Biochemist: What is the target, and where is its site?

Structural biologist: It is a bacterial GIY-YIG domain-containing protein, possibly just one domain of it. The site spans several strands and neighbouring helices and loops. Every structure and binding effect we discuss is predicted by computation, not measured.

Biochemist: The target sequence is: MAEMVETVDQAEPPTYQLLIQVAQPVTVTVGRLGPCSFPAGRYVYTGSARRNMAARLARHLSPHKLLHWHIDYLLTAPGVQVVGTRLFDEPECQINRNMPGEVLIPGFGSTDCQAGCGSHLKYLGV

The starting minibinder, 85 residues long, is: QFPGVPVRIFNESKGDPENYLELSVNEVRKLADSLSRFVGQPPSERPREIIARIKKDDVRLEVRFPGKRIYFIVLKSQVQRELSQ

Predicted complex (target, then binder):
């Protein structure tokens, strides 16, 4: 019994993806990026948290928050919902670079990216 | 669609009637499958086990494969939408 909950239950992976559904096309002013158009469909946002992963995810999933990150502007727009989250042990930029999808908004969520990813938000289509 | 995959469910919400949620083994399998299909990358290998933890506001799914694991977190408010996929 004790061995069953040992290492897997204690450690949270540092990298996450938000699985995002956009129900209808929406235009959102995304901070300093200005107006950005998001077609309807499925999106994946890749981020990381070295500390307080649970608090980070809870904040993303909350409908009421101060808008700091590019992703905050998208997630609070009408018709936009996080339908789930994936977690990974691998580094954020490795996961993001290997994620298929189209980059619609260059510079989205990549202000702190040191790997030159261009965007941490990928569009997967309808 | 993970038929026959063992599922363990830990319900940490059963003492809270406003946030109570119960999931069957098949519903847990369906949630895991639905979320995997969302990203267009269903696993090529069969999981060894799925562990579901039903918490106050969310459900945590750990899908275990030989040598790796995938975690999903789903808000309770989104569970029925995902189950109808």
């Amino acid at each position: 019994m004790a061995e069953m909950v040992e290492t897997v239950d204690q450690a949270e992976p540092p990298t996450y993806q938000l699985l995002i559904q956009v129900a209808q096309p929406v235009t959102v002013t995304v901070g300093r990026l200005g107006p950005c158009s998001f077609p309807a469909g499925r999106y994946v946002y890749t981020g990381s948290a070295r500390r307080n992963m649970a608090a980070r995810l809870a904040r993303h999933l909350s409908p009421h928050k101060l808008l700091h990150w590019h992703i905050d502007y998208l997630l609070t727009a009408p018709g936009v919902q996080v339908v789930g989250t994936r977690l990974f042990d691998e580094p954020e930029c490795q996961i993001n670079r290997n994620m298929p999808g189209e980059v619609l908004i260059p510079g989205f969520g990549s202000t702190d990216c040191q790997a030159g990813c261009g965007s941490h938000l990928k569009y997967l289509g309808v | 669609q993970f038929p026959g995959v063992p599922v363990r469910i830990f319900n940490e919400s059963k003492g809270d009637p406003e946030n109570y949620l119960e999931l069957s083994v098949n519903e847990v399998r369906k949630l895991a499958d639905s979320l995997s299909r969302f990203v267009g990358q269903p696993p090529s290998e069969r999981p060894r086990e799925i562990i579901a933890r039903i918490k106050k506001d969310d459900v945590r799914l750990e899908v275990r494969f030989p040598g790796k694991r995938i975690y999903f977190i789903v808000l309770k408010s989104q569970v029925q939408r995902e189950l109808s996929q």

What does Arg81Thr do in the binder's second helix?

Structural biologist: The starting binder has no reliable placement on the target, so Arg81's partners are unknown. Predicted binding is about unchanged, and the placement stays uncertain. The parent sequence, meaning the best so far, keeps arginine.

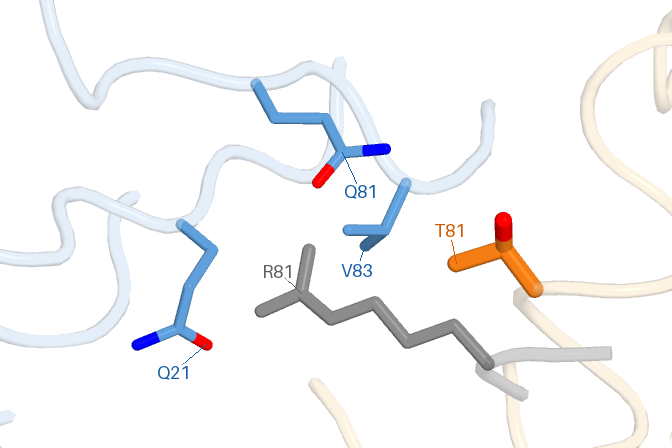
Arg81Thr with target Gln21, Gln81 and Val83, showing the old side chain in gray, the new in orange and target residues in blue. The close-ups each come from a single predicted structure, whose polar contacts are dashed; a bond that most other predictions lack is treated as absent in the text.

Biochemist: And Phe38Tyr, in the first helix?

Structural biologist: Phe38 has no assignable contacts either. The mutant underperforms in silico and is dropped. Without a dependable pose, the cost of the added hydroxyl goes unexplained.

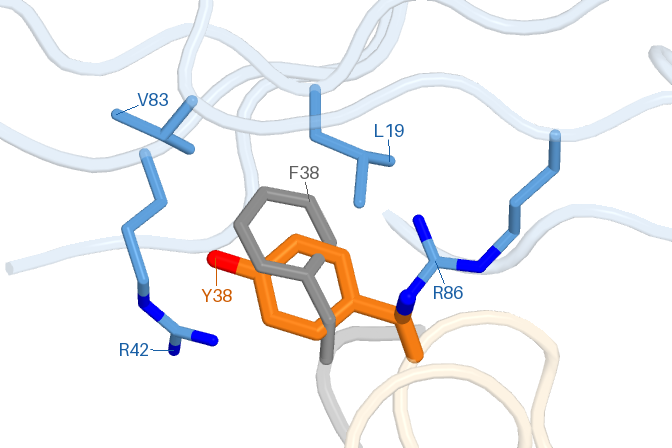
Phe38Tyr with target Leu19, Arg42, Val83 and Arg86, the old binder overlaid on the new pose.

Biochemist: What about Leu35Ile in that helix?

Structural biologist: Leu35's partners are likewise unknown. The modelled interaction stays about level, with the docking still unresolved, so leucine remains.

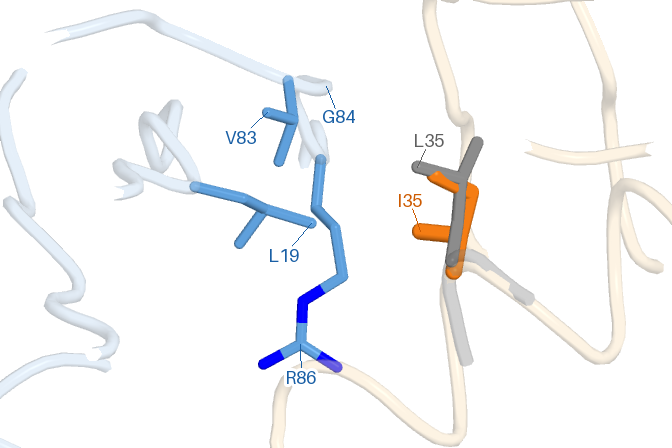
Leu35Ile with target Leu19, Val83, Gly84 and Arg86.

Biochemist: How does Val74Ile fare, in the fourth strand?

Structural biologist: Val74 cannot be placed against the target. The mutation makes little predicted difference. Ile74 grazes target Val83, but is not kept.

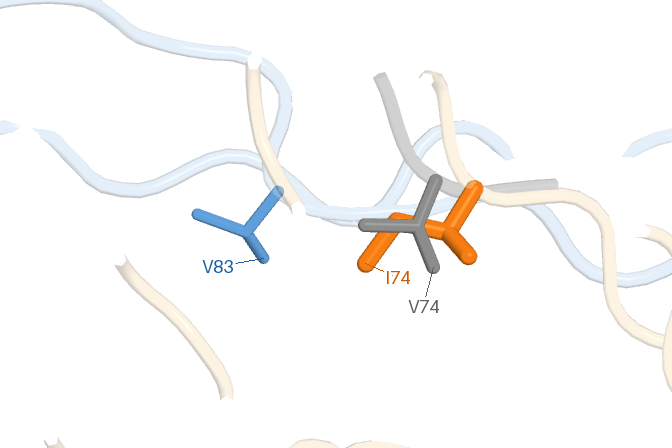
Val74Ile with target Val83.

Biochemist: And Ile70Glu, on the same strand?

Structural biologist: Ile70 has no trustworthy contacts. This mutant outperforms the parent sequence by a wide margin in silico and replaces it. Glu70 forms a salt bridge with target Arg86. Pairing opposite charges, which isoleucine cannot do, plausibly helps settle the binder's position.

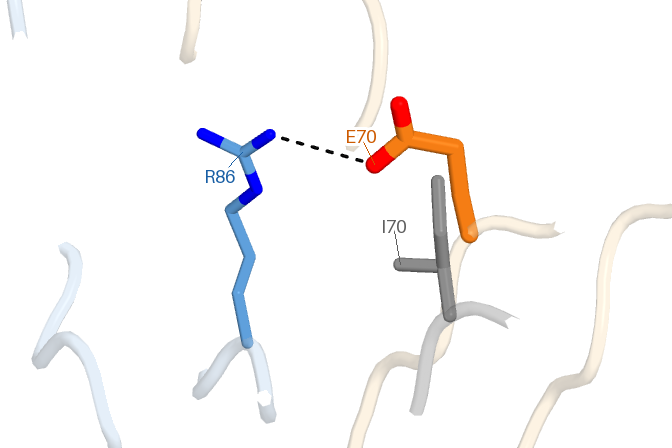
Ile70Glu with target Arg86.

Biochemist: What happens with Gln78Met, in the second helix?

Structural biologist: Gln78 brushes target Gln81 and Val82. Methionine is predicted to impair binding, so glutamine stays. Met78 adds only a glancing contact with target Val83, which doesn't explain the loss.

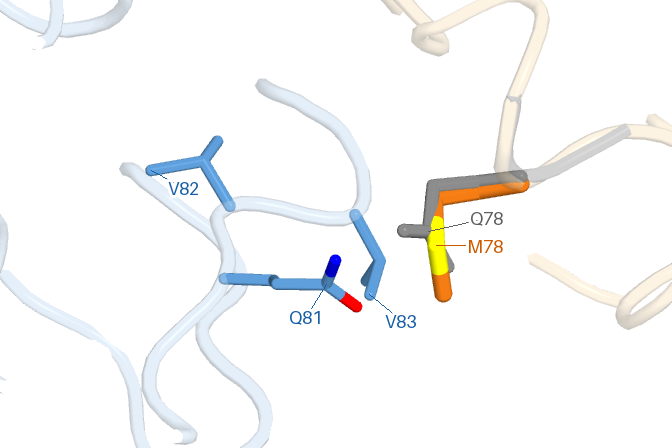
Gln78Met with target Gln81, Val82 and Val83, the old binder overlaid on the new pose.

Biochemist: And Ser36Tyr, in the first helix?

Structural biologist: Ser36 makes no persistent target contact. The modelled interaction gets stronger, and tyrosine is carried forward. Tyr36 has no steady partner either, so the effect seems indirect. Binder Gln41 now hydrogen-bonds to target Arg86 and rests against target Pro100, while binder Arg81 loses its hydrogen bond to target Gln81.

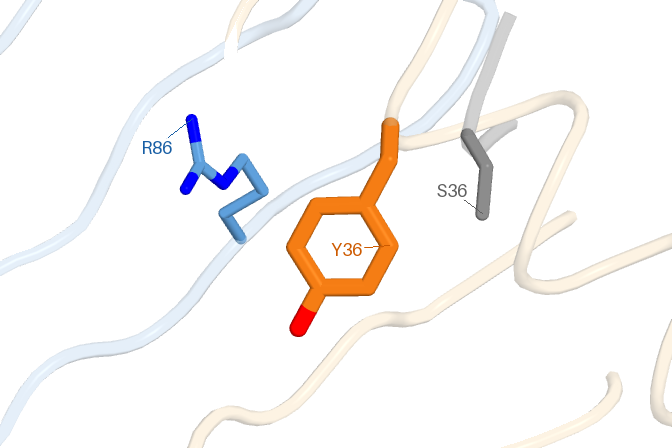
Ser36Tyr with target Arg86.

Biochemist: What about Glu82Phe, in the second helix?

Structural biologist: Glu82 only skims target Val83. The mutation is predicted to improve binding greatly and joins the parent sequence. Phe82 packs against that valine, and the binder shifts. Binder Arg81 also meets the valine and regains its bond to target Gln81, while binder Arg37 gains a backbone hydrogen bond to target Arg42. An aromatic ring probably covers this hydrophobic spot better than a carboxylate, though the shift may contribute.

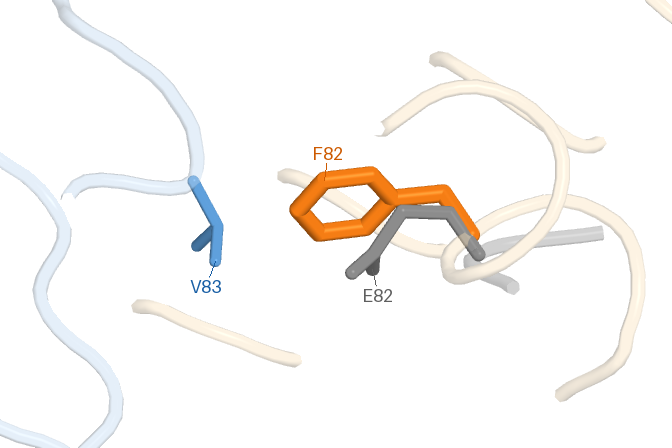
Glu82Phe with target Val83.

Biochemist: How does Tyr71Ser do, in the fourth strand?

Structural biologist: Tyr71 lies against target Leu87, and their backbones share a hydrogen bond. Predicted binding holds about steady, and tyrosine stays. Serine loses the packing but retains the bond, suggesting that the ring is dispensable.

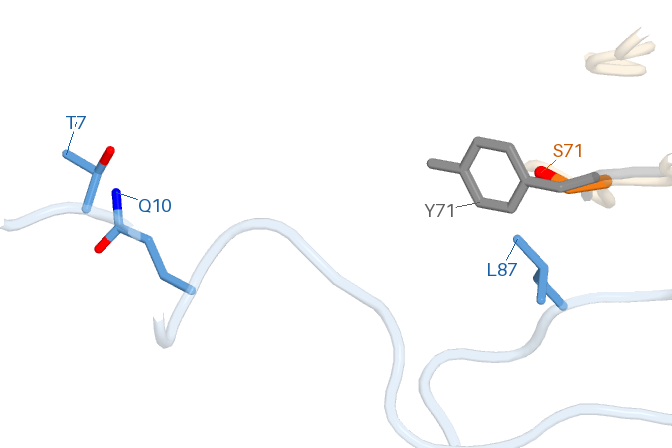
Tyr71Ser with target Thr7, Gln10 and Leu87.

Biochemist: And Tyr71Ile?

Structural biologist: Tyr71 starts with those same contacts to target Leu87. The mutant outperforms the parent sequence in silico and takes its place. Ile71 preserves both contacts. Binder Arg69 gains a salt bridge to target Asp89, while binder Glu70 meets target Phe88 and recovers its bridge to target Arg86, which has lapsed along the way. Binder Val39, Gln41 and Leu75 lose packing against target Arg86, Met99 and Leu61, respectively. Unlike tyrosine or serine, isoleucine is beta-branched, which may steady the strand and align its charged neighbours.

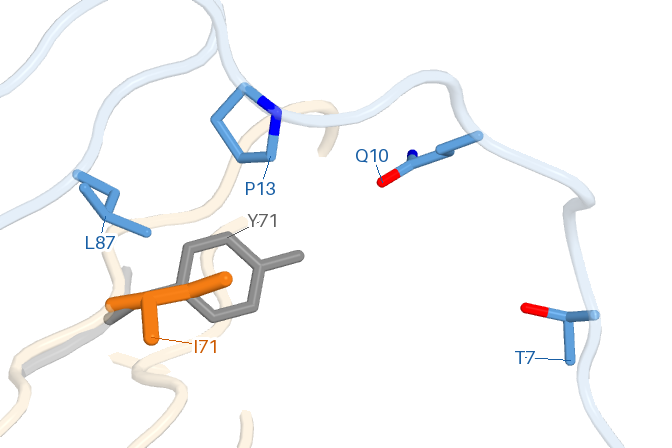
Tyr71Ile with target Thr7, Gln10, Pro13 and Leu87.

Biochemist: What does Glu49Ala do, in the second strand?

Structural biologist: Glu49 has no consistent target partner. The mutant performs about equally in silico and is set aside. Alanine also lacks a partner, although binder Arg69 gains a hydrogen bond to the backbone of target Ala11.

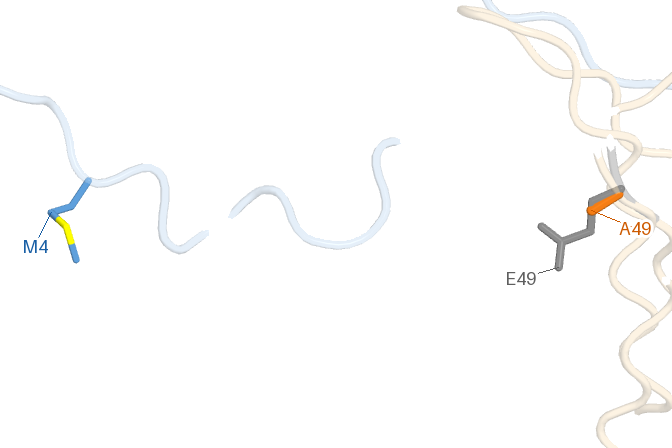
Glu49Ala with target Met4.

Biochemist: And Leu35Ala, back in the first helix?

Structural biologist: Leu35 now lightly touches target Leu19. The modelled interaction gets weaker, so leucine is retained. Alanine loses that touch, and binder Glu70 loses its contacts with target Arg86 and Phe88, though binder Val39, Gln41 and Leu75 recover their packing. Hydrophobic bulk here may support the binder's shape, which would fit the earlier tolerance of isoleucine.

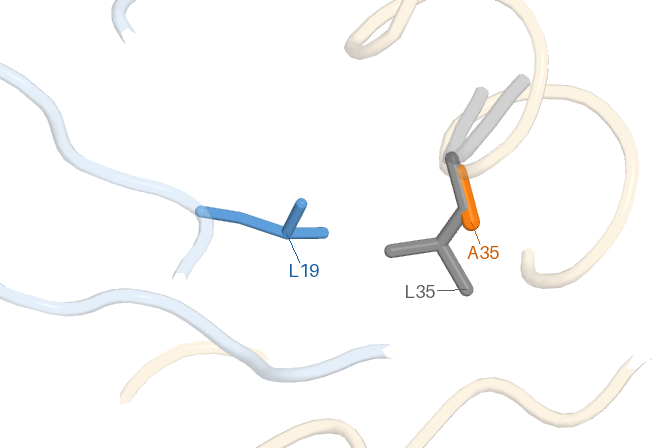
Leu35Ala with target Leu19.

Biochemist: What does Gln78Met do in this parent sequence?

Structural biologist: Gln78 now sits against target Val83. Predicted binding is essentially unaltered, and glutamine stays. Methionine packs against target Gln81 and Val83, and binder Phe72 reaches target Leu19, but binder Arg81 leaves the valine. These changes may cancel; methionine helps in neither background.

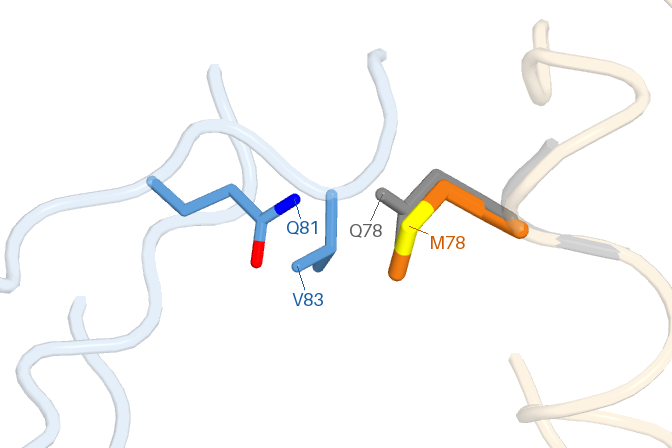
Gln78Met with target Gln81 and Val83.

Biochemist: How about Phe10Tyr, in the first strand?

Structural biologist: Phe10 has no lasting contact with the target. The modelled interaction is much the same, so the mutation is left out. Tyrosine finds no steady partner either, which probably explains the indifference.

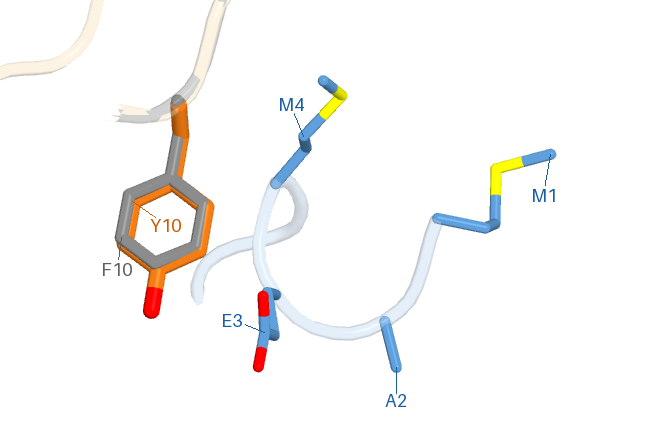
Phe10Tyr with target Met1, Ala2, Glu3 and Met4.

Biochemist: And Ile73Asn, in the fourth strand?

Structural biologist: Ile73 pairs backbone to backbone with target Thr85 and leans on target Leu87. The mutant roughly matches the parent sequence in silico and is not adopted. Asparagine loses the packing but keeps the hydrogen bond, which may matter more. Binder Phe72 gains contact with target Leu19, while binder Arg81 loses target Val83.

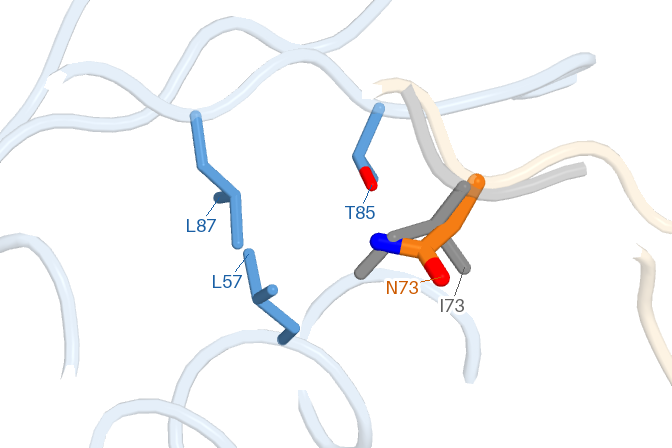
Ile73Asn with target Leu57, Thr85 and Leu87.

Biochemist: What about Phe38Gln, in the first helix?

Structural biologist: Phe38 now nestles against target Leu19, Arg42 and Val83, with a backbone hydrogen bond to that arginine. Little change in binding is predicted, and phenylalanine stays. Glutamine keeps those contacts and hydrogen-bonds to target Gln21, while binder Val39 and Phe72 gain packing against target Arg86 and Leu19, respectively. These additions may offset losing the ring.

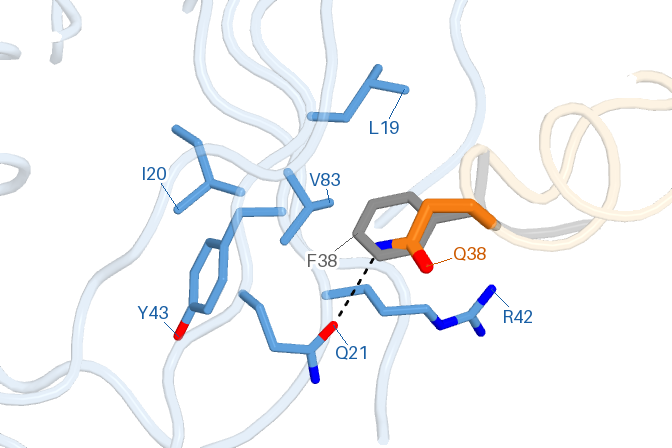
Phe38Gln with target Leu19, Gln21, Arg42 and Val83.

Biochemist: Which design is best overall?

Structural biologist: The one carrying Ser36Tyr, Ile70Glu, Tyr71Ile and Glu82Phe. It far outperforms the start in silico and has a confidently predicted interface. Its sequence is: QFPGVPVRIFNESKGDPENYLELSVNEVRKLADSLYRFVGQPPSERPREIIARIKKDDVRLEVRFPGKREIFIVLKSQVQRFLSQ

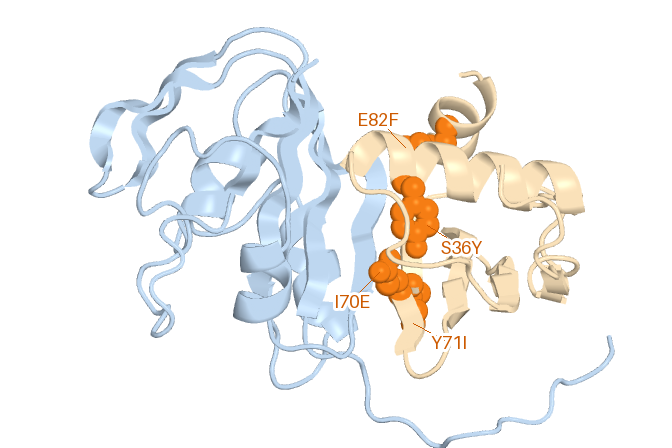
The whole final complex, with the target pale blue, the binder pale orange and side chains that differ from the start as orange spheres.

Biochemist: So what does this target want from a binder?

Structural biologist: The predictions favor a binder strand whose positions 71 and 73 pair with the backbone of target Leu87 and Thr85. Isoleucine does best of the residues tried at 71, while 73 tolerates asparagine. Beside them, they favor complementary charges, particularly glutamate at 70 facing target Arg86, with binder Arg69 meeting target Asp89.

On the second helix, they favor a large hydrophobic side chain at 82 over target Val83, flanked by binder Gln78 and Arg81. The first helix covers target Leu19 through positions 38 and 39, with phenylalanine or glutamine serving at 38, and binder Gln41 adds hydrogen bonds nearby. Tyrosine at 36 appears to help indirectly.

The predictions argue against isoleucine at binder position 70, glutamate at 82 and alanine at 35. Methionine at 78 is neutral at best, and tyrosine at 38 is disfavored, though that evidence comes only from a binder with an uncertain pose.